Nanobody mutations against a fungal beta/gamma crystallin domain

The nanobody covers a patch of beta strands and neighboring loops on its target, a beta/gamma crystallin 'Greek key' domain-containing protein from Pezizomycotina. The patch is largely polar, with arginines, glutamates and a lysine lying alongside an isoleucine and a tryptophan. All structures and effects on binding described here come from computation rather than experiment.

Target sequence: MKITLFAVTLLASLGSAREFVLFDDANYNGASHREIRNTDGACWNLNGKGDRASSVGGDGGCTTFFRERDCRGSSWQQRGSAPTVPGFLNDHIWSFRNQC

Starting nanobody (VHH): QVQLQESGGGLVQAGGSLRLSCAASGFIGSFDQMGWYRQAPGKEREFVAAIYSDGNTVYADSVKGRFTISRDNAKNTVYLQMNSLKPEDTAVYYCAANLYRRGRNTEYWGQGTQVTVSS

The predicted pose of the binder on its target:
Amino acid sequence: MKITLFAVTLLASLGSAREFVLFDDANYNGASHREIRNTDGACWNLNGKGDRASSVGGDGGCTTFFRERDCRGSSWQQRGSAPTVPGFLNDHIWSFRNQC
Amino acid sequence: QVQLQESGGGLVQAGGSLRLSCAASGFIGSFDQMGWYRQAPGKEREFVAAIYSDGNTVYADSVKGRFTISRDNAKNTVYLQMNSLKPEDTAVYYCAANLYRRGRNTEYWGQGTQVTVSS
């Protein structure tokens, strides 16, 4: 059977939303900031909300965190929860996308 | 003292609609994010929908296309329009709001409103 590709609408399904929490202190302590965004690869700027991020609480999803705005610079692919943020991003997460 | 109060829950037949409201009191200004979660008996609380202060909206896959979140910034009120309701939508629906001010985020939760969808 031939599969006709003529009607290939890009299957741009918005994936599941990913929810995560940035905590000010390691081990999920301190003040917190929650983000809930689609897993469609869009970049989101934290605009200072990641300036104290030291741990990440999350669902089973995956997020790439970036040191600079607009998903630029050094990055960290993070899945689930992390009791510490890597040193190069600790207190300095400026953007993210919910894709790894 | 900031308080969130949900309303609009109730009993509805499958295929029906409900509109939930969540009104904030004790607060002047705008929340950075408001949203809805739900918890069915014996299940963990799950995300339903959120709206950010810039108007961006996010939906769980299970409700996308059926539910619509909106807000009235002048009233610090968020709404959840629930269409094409299914029995699996039966749950207590909770409103949540996040306020980021002076380098701190505060998360507020309402007491919940029951939604029951009969077959």

Residues are numbered sequentially along each chain, without an antibody numbering scheme. In the starting model, the binder's CDR2 loop lies against target E35, I36, R37 and W44, while CDR1 reaches target K49. CDR3 meets target S32, H33, R34, G48 and K49. The binder's framework also takes part, with Y37 at target E19, F47 at target I36 and D61 at target S16.

Each candidate adds one mutation to the best design so far, initially the starting nanobody, and is compared with it.

1. N56D, in CDR2, ranks far lower than the starting design. The asparagine hydrogen-bonds to target R37 and rests against target W44, whereas the aspartate variant has no reliable placement. An acid beside an arginine looks attractive, but it gives up the amide's hydrogen-bond donor, and its charge may be costly to shield from water next to a tryptophan.

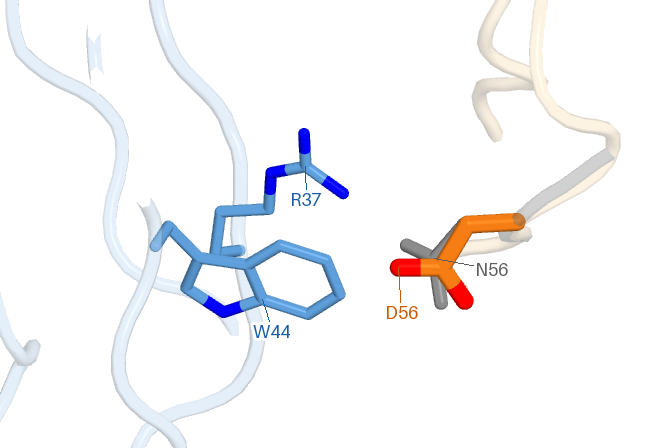
N56D is overlaid on the earlier pose, with the old side chain in gray, the new one in orange and target R37 and W44 in blue. Throughout, dashed lines are the polar contacts of just the one model drawn; some don't hold up in repeat predictions, and the text doesn't count them.

2. N98Y, in CDR3, has a strongly negative predicted effect. The asparagine only grazes target R34. A tyrosine could in principle stack on that arginine, but the model finds no convincing complex, possibly because the ring needs more room than the position offers.

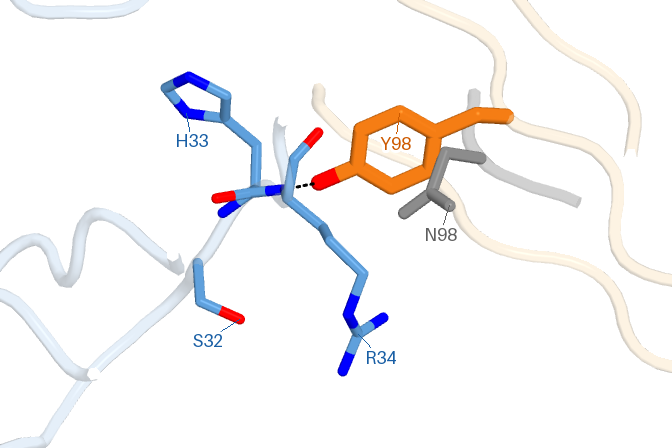
N98Y is shown with target S32, H33 and R34.

3. Y59P, in CDR2, scores below the starting design. The tyrosine has only marginal contact with target A17, so that contact does little to explain why the pose becomes uncertain. Proline removes a backbone NH and restricts the chain, which may disturb the adjoining CDR2 residues.

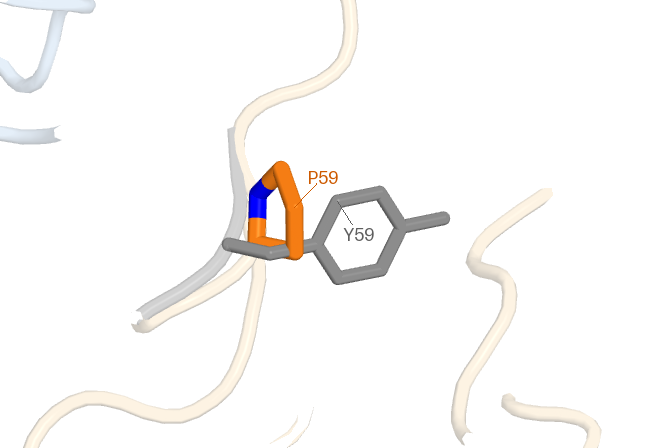
Y59P is shown with no target residue near enough to draw.

4. N56I makes the nanobody much less likely to bind, by the model. Isoleucine might suit the ring of target W44, but its side chain cannot replace the asparagine's hydrogen bond to target R37. No dependable pose emerges, suggesting that hydrophobic contact alone is not enough here.

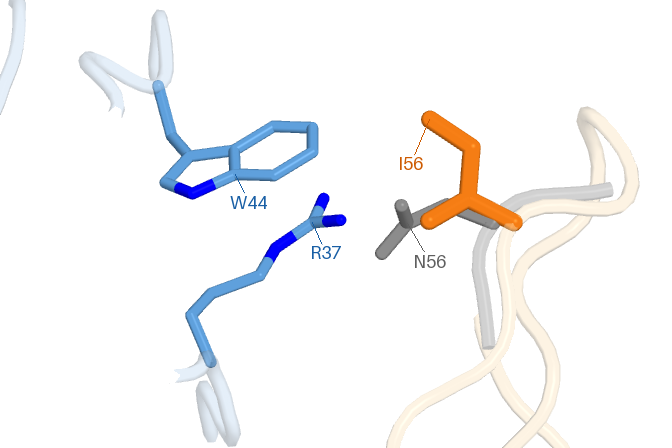
N56I is laid onto the earlier pose beside target R37 and W44.

5. N56W scores far below the starting design. A large indole replaces the compact amide that fits against target R37 and W44, and the model cannot settle on a binding arrangement. Crowding and loss of the bond to R37 are both plausible causes.

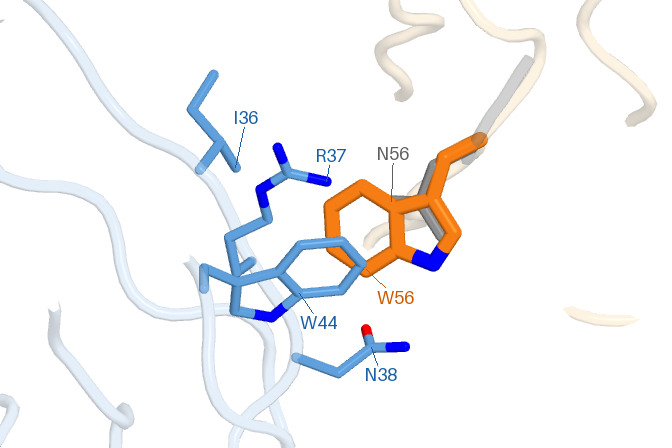
N56W is superimposed on the earlier pose with target I36, R37, N38 and W44.

6. Y52E, in CDR2, ranks much lower. The tyrosine hydrogen-bonds to target E35 and the backbone of target I36 while lying against target R37. The glutamate variant cannot be placed with confidence. It lacks the ring and would bring a negative charge toward E35, which probably outweighs any attraction to R37.

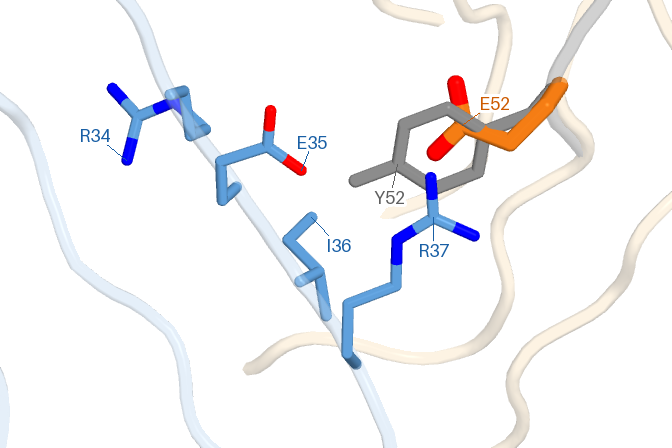
Y52E is overlaid on the earlier pose along target R34, E35, I36 and R37.

7. For A50D, also in CDR2, the predicted effect is strongly negative. The alanine just brushes target I36, and the aspartate variant has no trustworthy pose. Binder F47 and V58 also lean on I36, so the mutation likely pushes a charge into a small hydrophobic cluster.

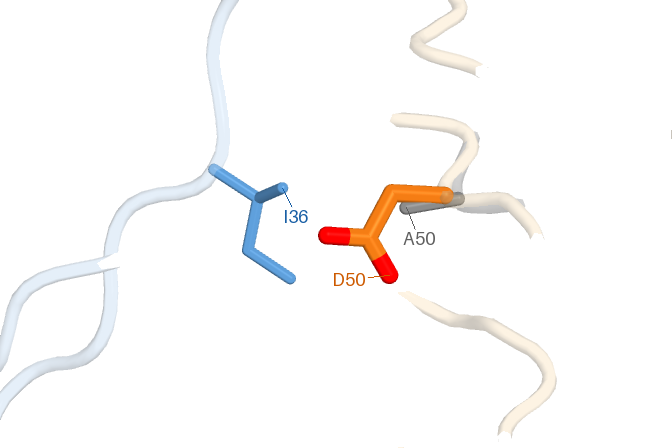
A50D is laid onto the earlier pose next to target I36.

8. Y52W is far less likely to bind, according to the model, which leaves its position on the target unresolved. Tryptophan keeps an aromatic face that could meet target R37. However, it is bulkier than tyrosine, and its ring NH probably cannot reproduce the hydrogen bonds to target E35 and the I36 backbone.

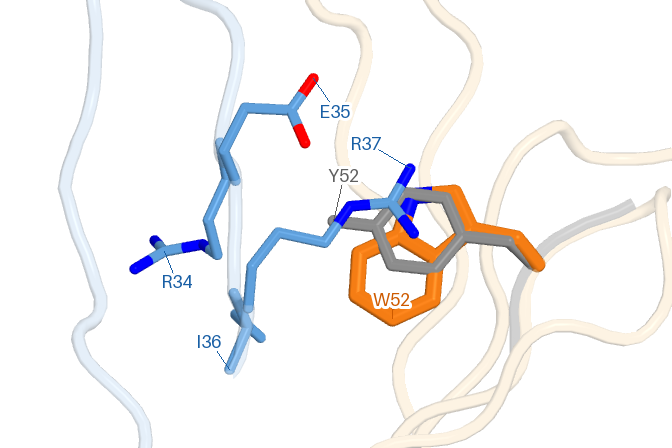
Y52W is superimposed on the earlier pose beside target R34 through R37.

9. Y52F ranks far below the starting design. This mutation removes only the hydroxyl, yet a well-defined complex is no longer predicted. That points to the hydrogen bonds with target E35 and the I36 backbone as important, since a ring available to target R37 does not suffice.

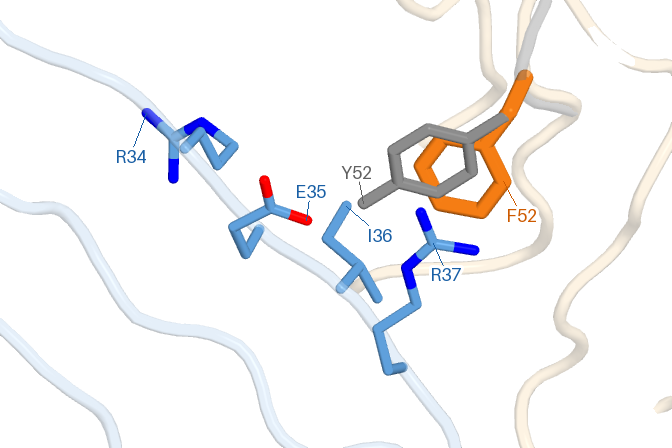
Y52F is set on the earlier pose with target R34, E35, I36 and R37.

10. V58W, in CDR2, has a large negative predicted effect. Valine nestles against target I36 and R37, while the tryptophan variant finds no clear fit. Both side chains are hydrophobic, so size is the likelier problem, with the indole perhaps holding the two surfaces apart.

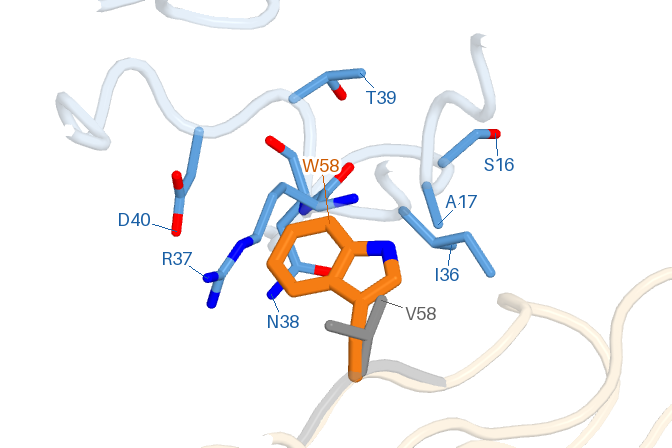
V58W is overlaid on the earlier pose among target S16, A17 and I36 through D40.

11. Q33K, in CDR1, scores far below the starting design. The glutamine makes light contact with target R34, E35 and I36, and with lysine the placement becomes unreliable. Those light contacts do not explain so large a drop, although a new positive charge near R34 may be unfavorable even with E35 nearby.

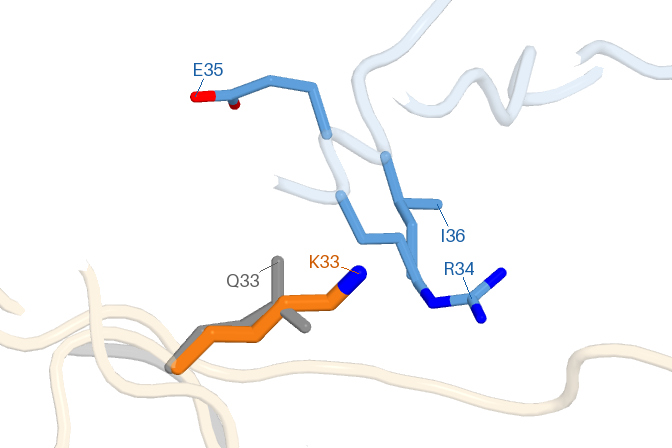
Q33K is laid onto the earlier pose facing target R34, E35 and I36.

12. Y100F, in CDR3, ranks higher than the starting design. The tyrosine hydrogen-bonds to the backbone of target G48 and lies against target K49. Phenylalanine gives up that bond and sits against both residues. This loop seems to reward the ring itself, and the hydroxyl's bond may not repay the cost of taking it out of water. Y100F is carried forward in the best design so far.

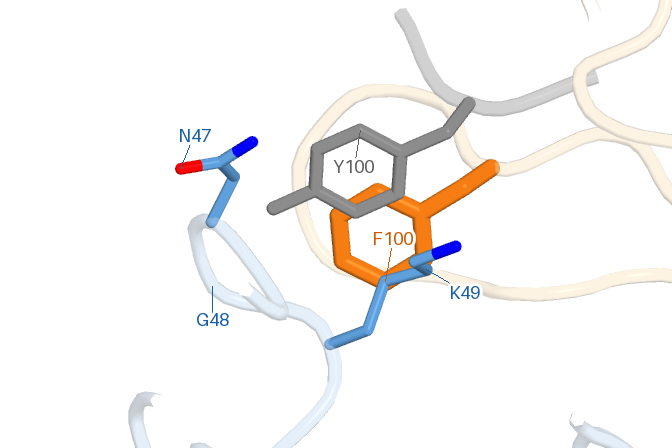
Y100F is shown with target N47, G48 and K49.

13. Y52L scores far below the Y100F design. Leucine offers a hydrophobic surface to target R37, but has neither a flat ring nor a polar group for target E35 and the I36 backbone. The model gives no secure pose, consistent with a need for the tyrosine's hydrogen bonds.

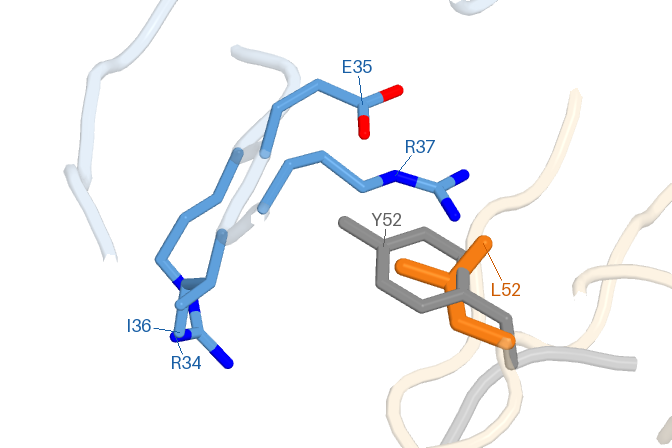
Y52L appears beside target R34, E35, I36 and R37.

14. With Y52I, the predicted effect is strongly negative. Isoleucine branches closer to the backbone than leucine does, but it is equally unable to replace the bonds to target E35 and I36. Its binding mode is also uncertain, so a different aliphatic shape does not help.

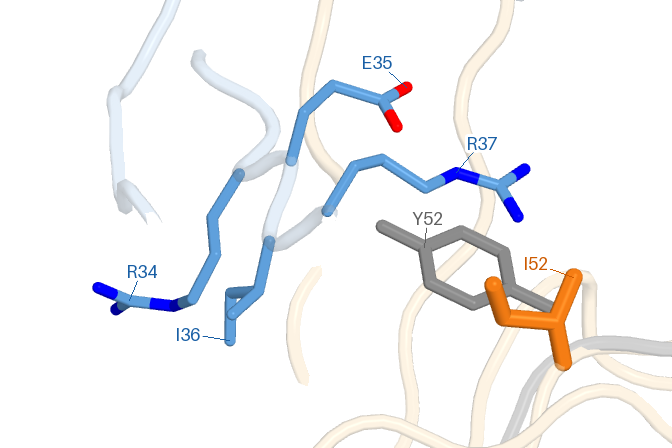
Y52I is superimposed on the earlier pose along target R34 through R37.

15. Y52N ranks lower than the best design so far. Asparagine stays against target R37 but loses the hydrogen bonds to target E35 and the I36 backbone. Elsewhere, the backbone of binder T57 gains a hydrogen bond to target N38, while binder Q33 loses the one it makes to the target R34 backbone in the Y100F design. The amide seems better tolerated than the other replacements here, but is probably too short to do the tyrosine's job.

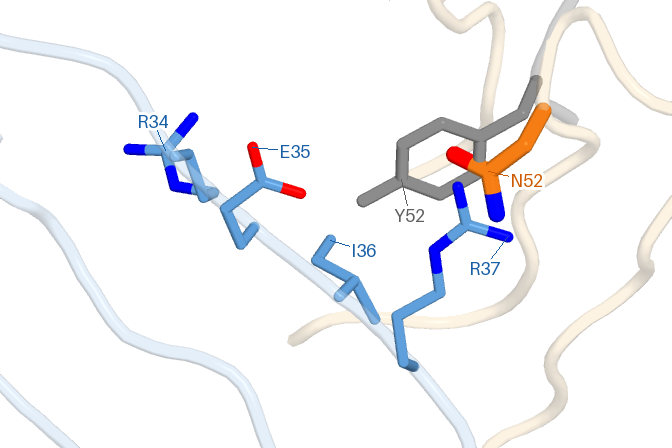
Y52N is shown against target R34, E35, I36 and R37.

16. N56H is much less likely to bind, by the model. Histidine can donate and accept hydrogen bonds, yet the variant yields no convincing pose. The asparagine's fit against target R37 and W44 therefore appears to depend on size and geometry as well as polarity.

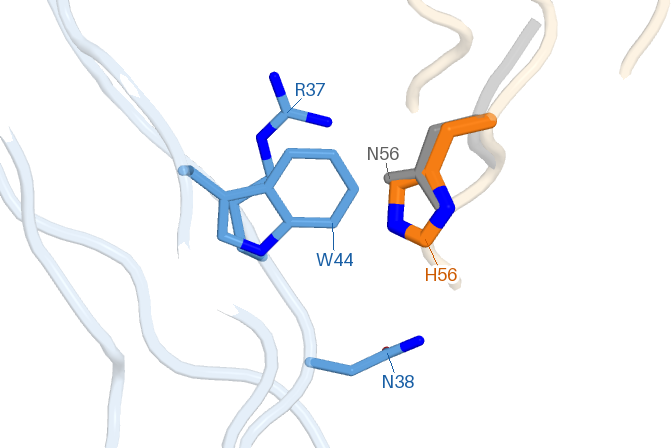
N56H is overlaid on the earlier pose near target R37, N38 and W44.

17. D32W, in CDR1, ranks far lower. The aspartate forms a salt bridge with target K49 in the starting model, though it only skims that lysine in the best design so far. With tryptophan, the complex is poorly defined. Losing such a slight contact hardly explains the result, so the added bulk may be responsible.

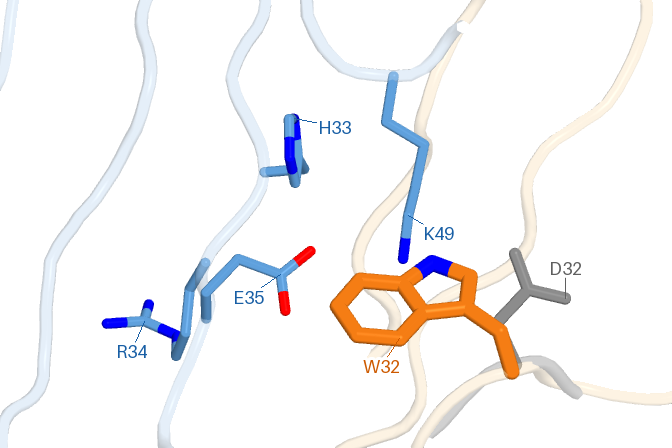
D32W is set on the earlier pose with target H33, R34, E35 and K49.

18. E107W, in CDR3, scores far below the best design so far. The glutamate's salt bridge with target R34 is removed, and no reliable arrangement takes its place. This candidate alone cannot distinguish the loss of the charge from the arrival of a large, rigid ring.

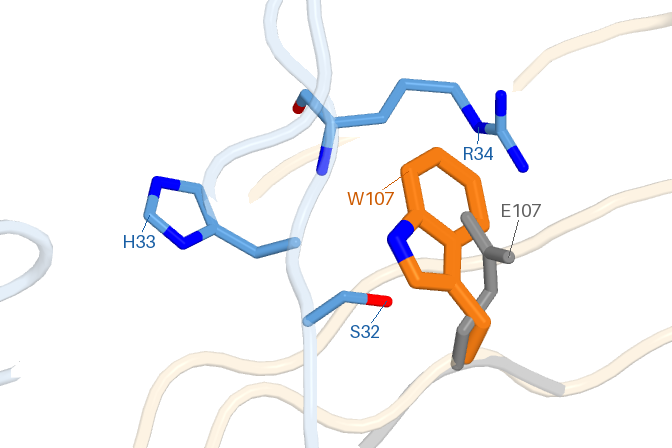
E107W is laid onto the earlier pose beside target S32, H33 and R34.

19. E107L has a positive predicted effect and is kept. Leucine also gives up the salt bridge, making only glancing contact with target S32 and R34, so tryptophan's problem is probably its size or shape. The benefit may come from adjustments nearby, where binder N98 gains a hydrogen bond to the target R34 backbone and binder N105 gains one to target H33. In exchange, binder Q33 and N105 lose their bonds to the backbones of target R34 and S32, respectively. Binder V58 also loses its contact with target R37, and binder D32 comes close to the like-charged target E35. With such mixed changes, the contacts give no single explanation.

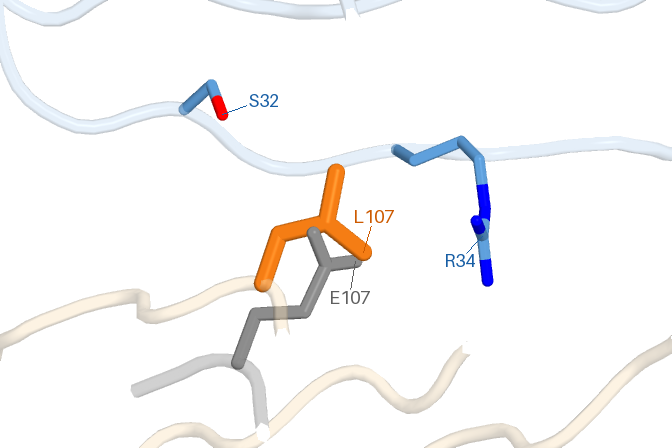
E107L is shown with target S32 and R34.

The best design overall carries Y100F and E107L. It ranks far higher than the starting nanobody, and its interface is predicted with moderate confidence.

Final sequence: QVQLQESGGGLVQAGGSLRLSCAASGFIGSFDQMGWYRQAPGKEREFVAAIYSDGNTVYADSVKGRFTISRDNAKNTVYLQMNSLKPEDTAVYYCAANLFRRGRNTLYWGQGTQVTVSS

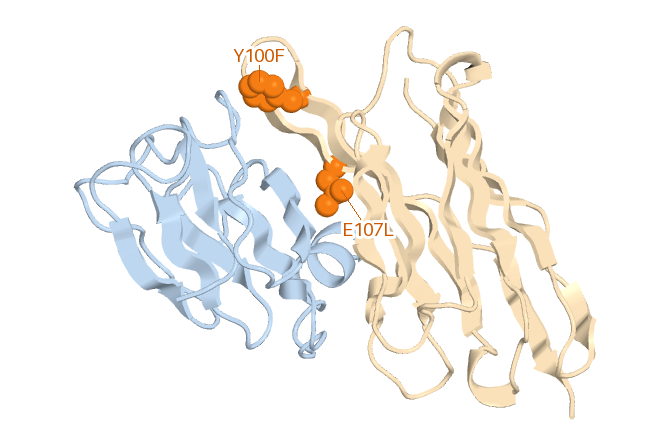
The whole final complex is shown with the target in pale blue, the binder in pale orange and the side chains from Y100F and E107L as orange spheres.

Against this target, the predictions favor a closely fitted CDR2 along the strand that carries target E35, I36 and R37. Binder position 52 is best as tyrosine, which combines a ring against R37 with hydrogen bonds to E35 and the I36 backbone. Position 56 is best as asparagine, a small neutral amide that bonds to target R37 beside W44. Every replacement tried at either position ranks lower. Around target I36, the model prefers the compact, nonpolar A50 and V58 of the binder to the charged or bulky alternative tried at each.

In CDR3, the predictions favor phenylalanine at position 100, against target G48 and K49, and leucine at position 107, near target S32 and R34. Each gives up a polar interaction and still ranks higher. Removing a tyrosine hydroxyl helps at position 100 and is very costly at position 52, so a modelled hydrogen bond has to be judged in its surroundings.

The final model also has polar support from binder D32 at target K49, binder Q33 and N98 at target R34, and binder N105 at target H33 and the K49 backbone. In the framework, Y37 bonds to target E19 and R34, F47 rests on target I36, and D61 and K64 bond to target S16. These framework positions and N105 are not varied, so their importance is untested. The same goes for the cost of the like-charge pairings of binder D32 with target E35 and binder R104 with target R52.

The predictions argue against large aromatics at binder positions 32, 56, 58, 98 and 107, against the new charges tried at 33, 50, 52 and 56, and against proline at 59. They favor a binder that preserves the polar fit of CDR2 and uses nonpolar side chains at 100 and 107 without adding much bulk.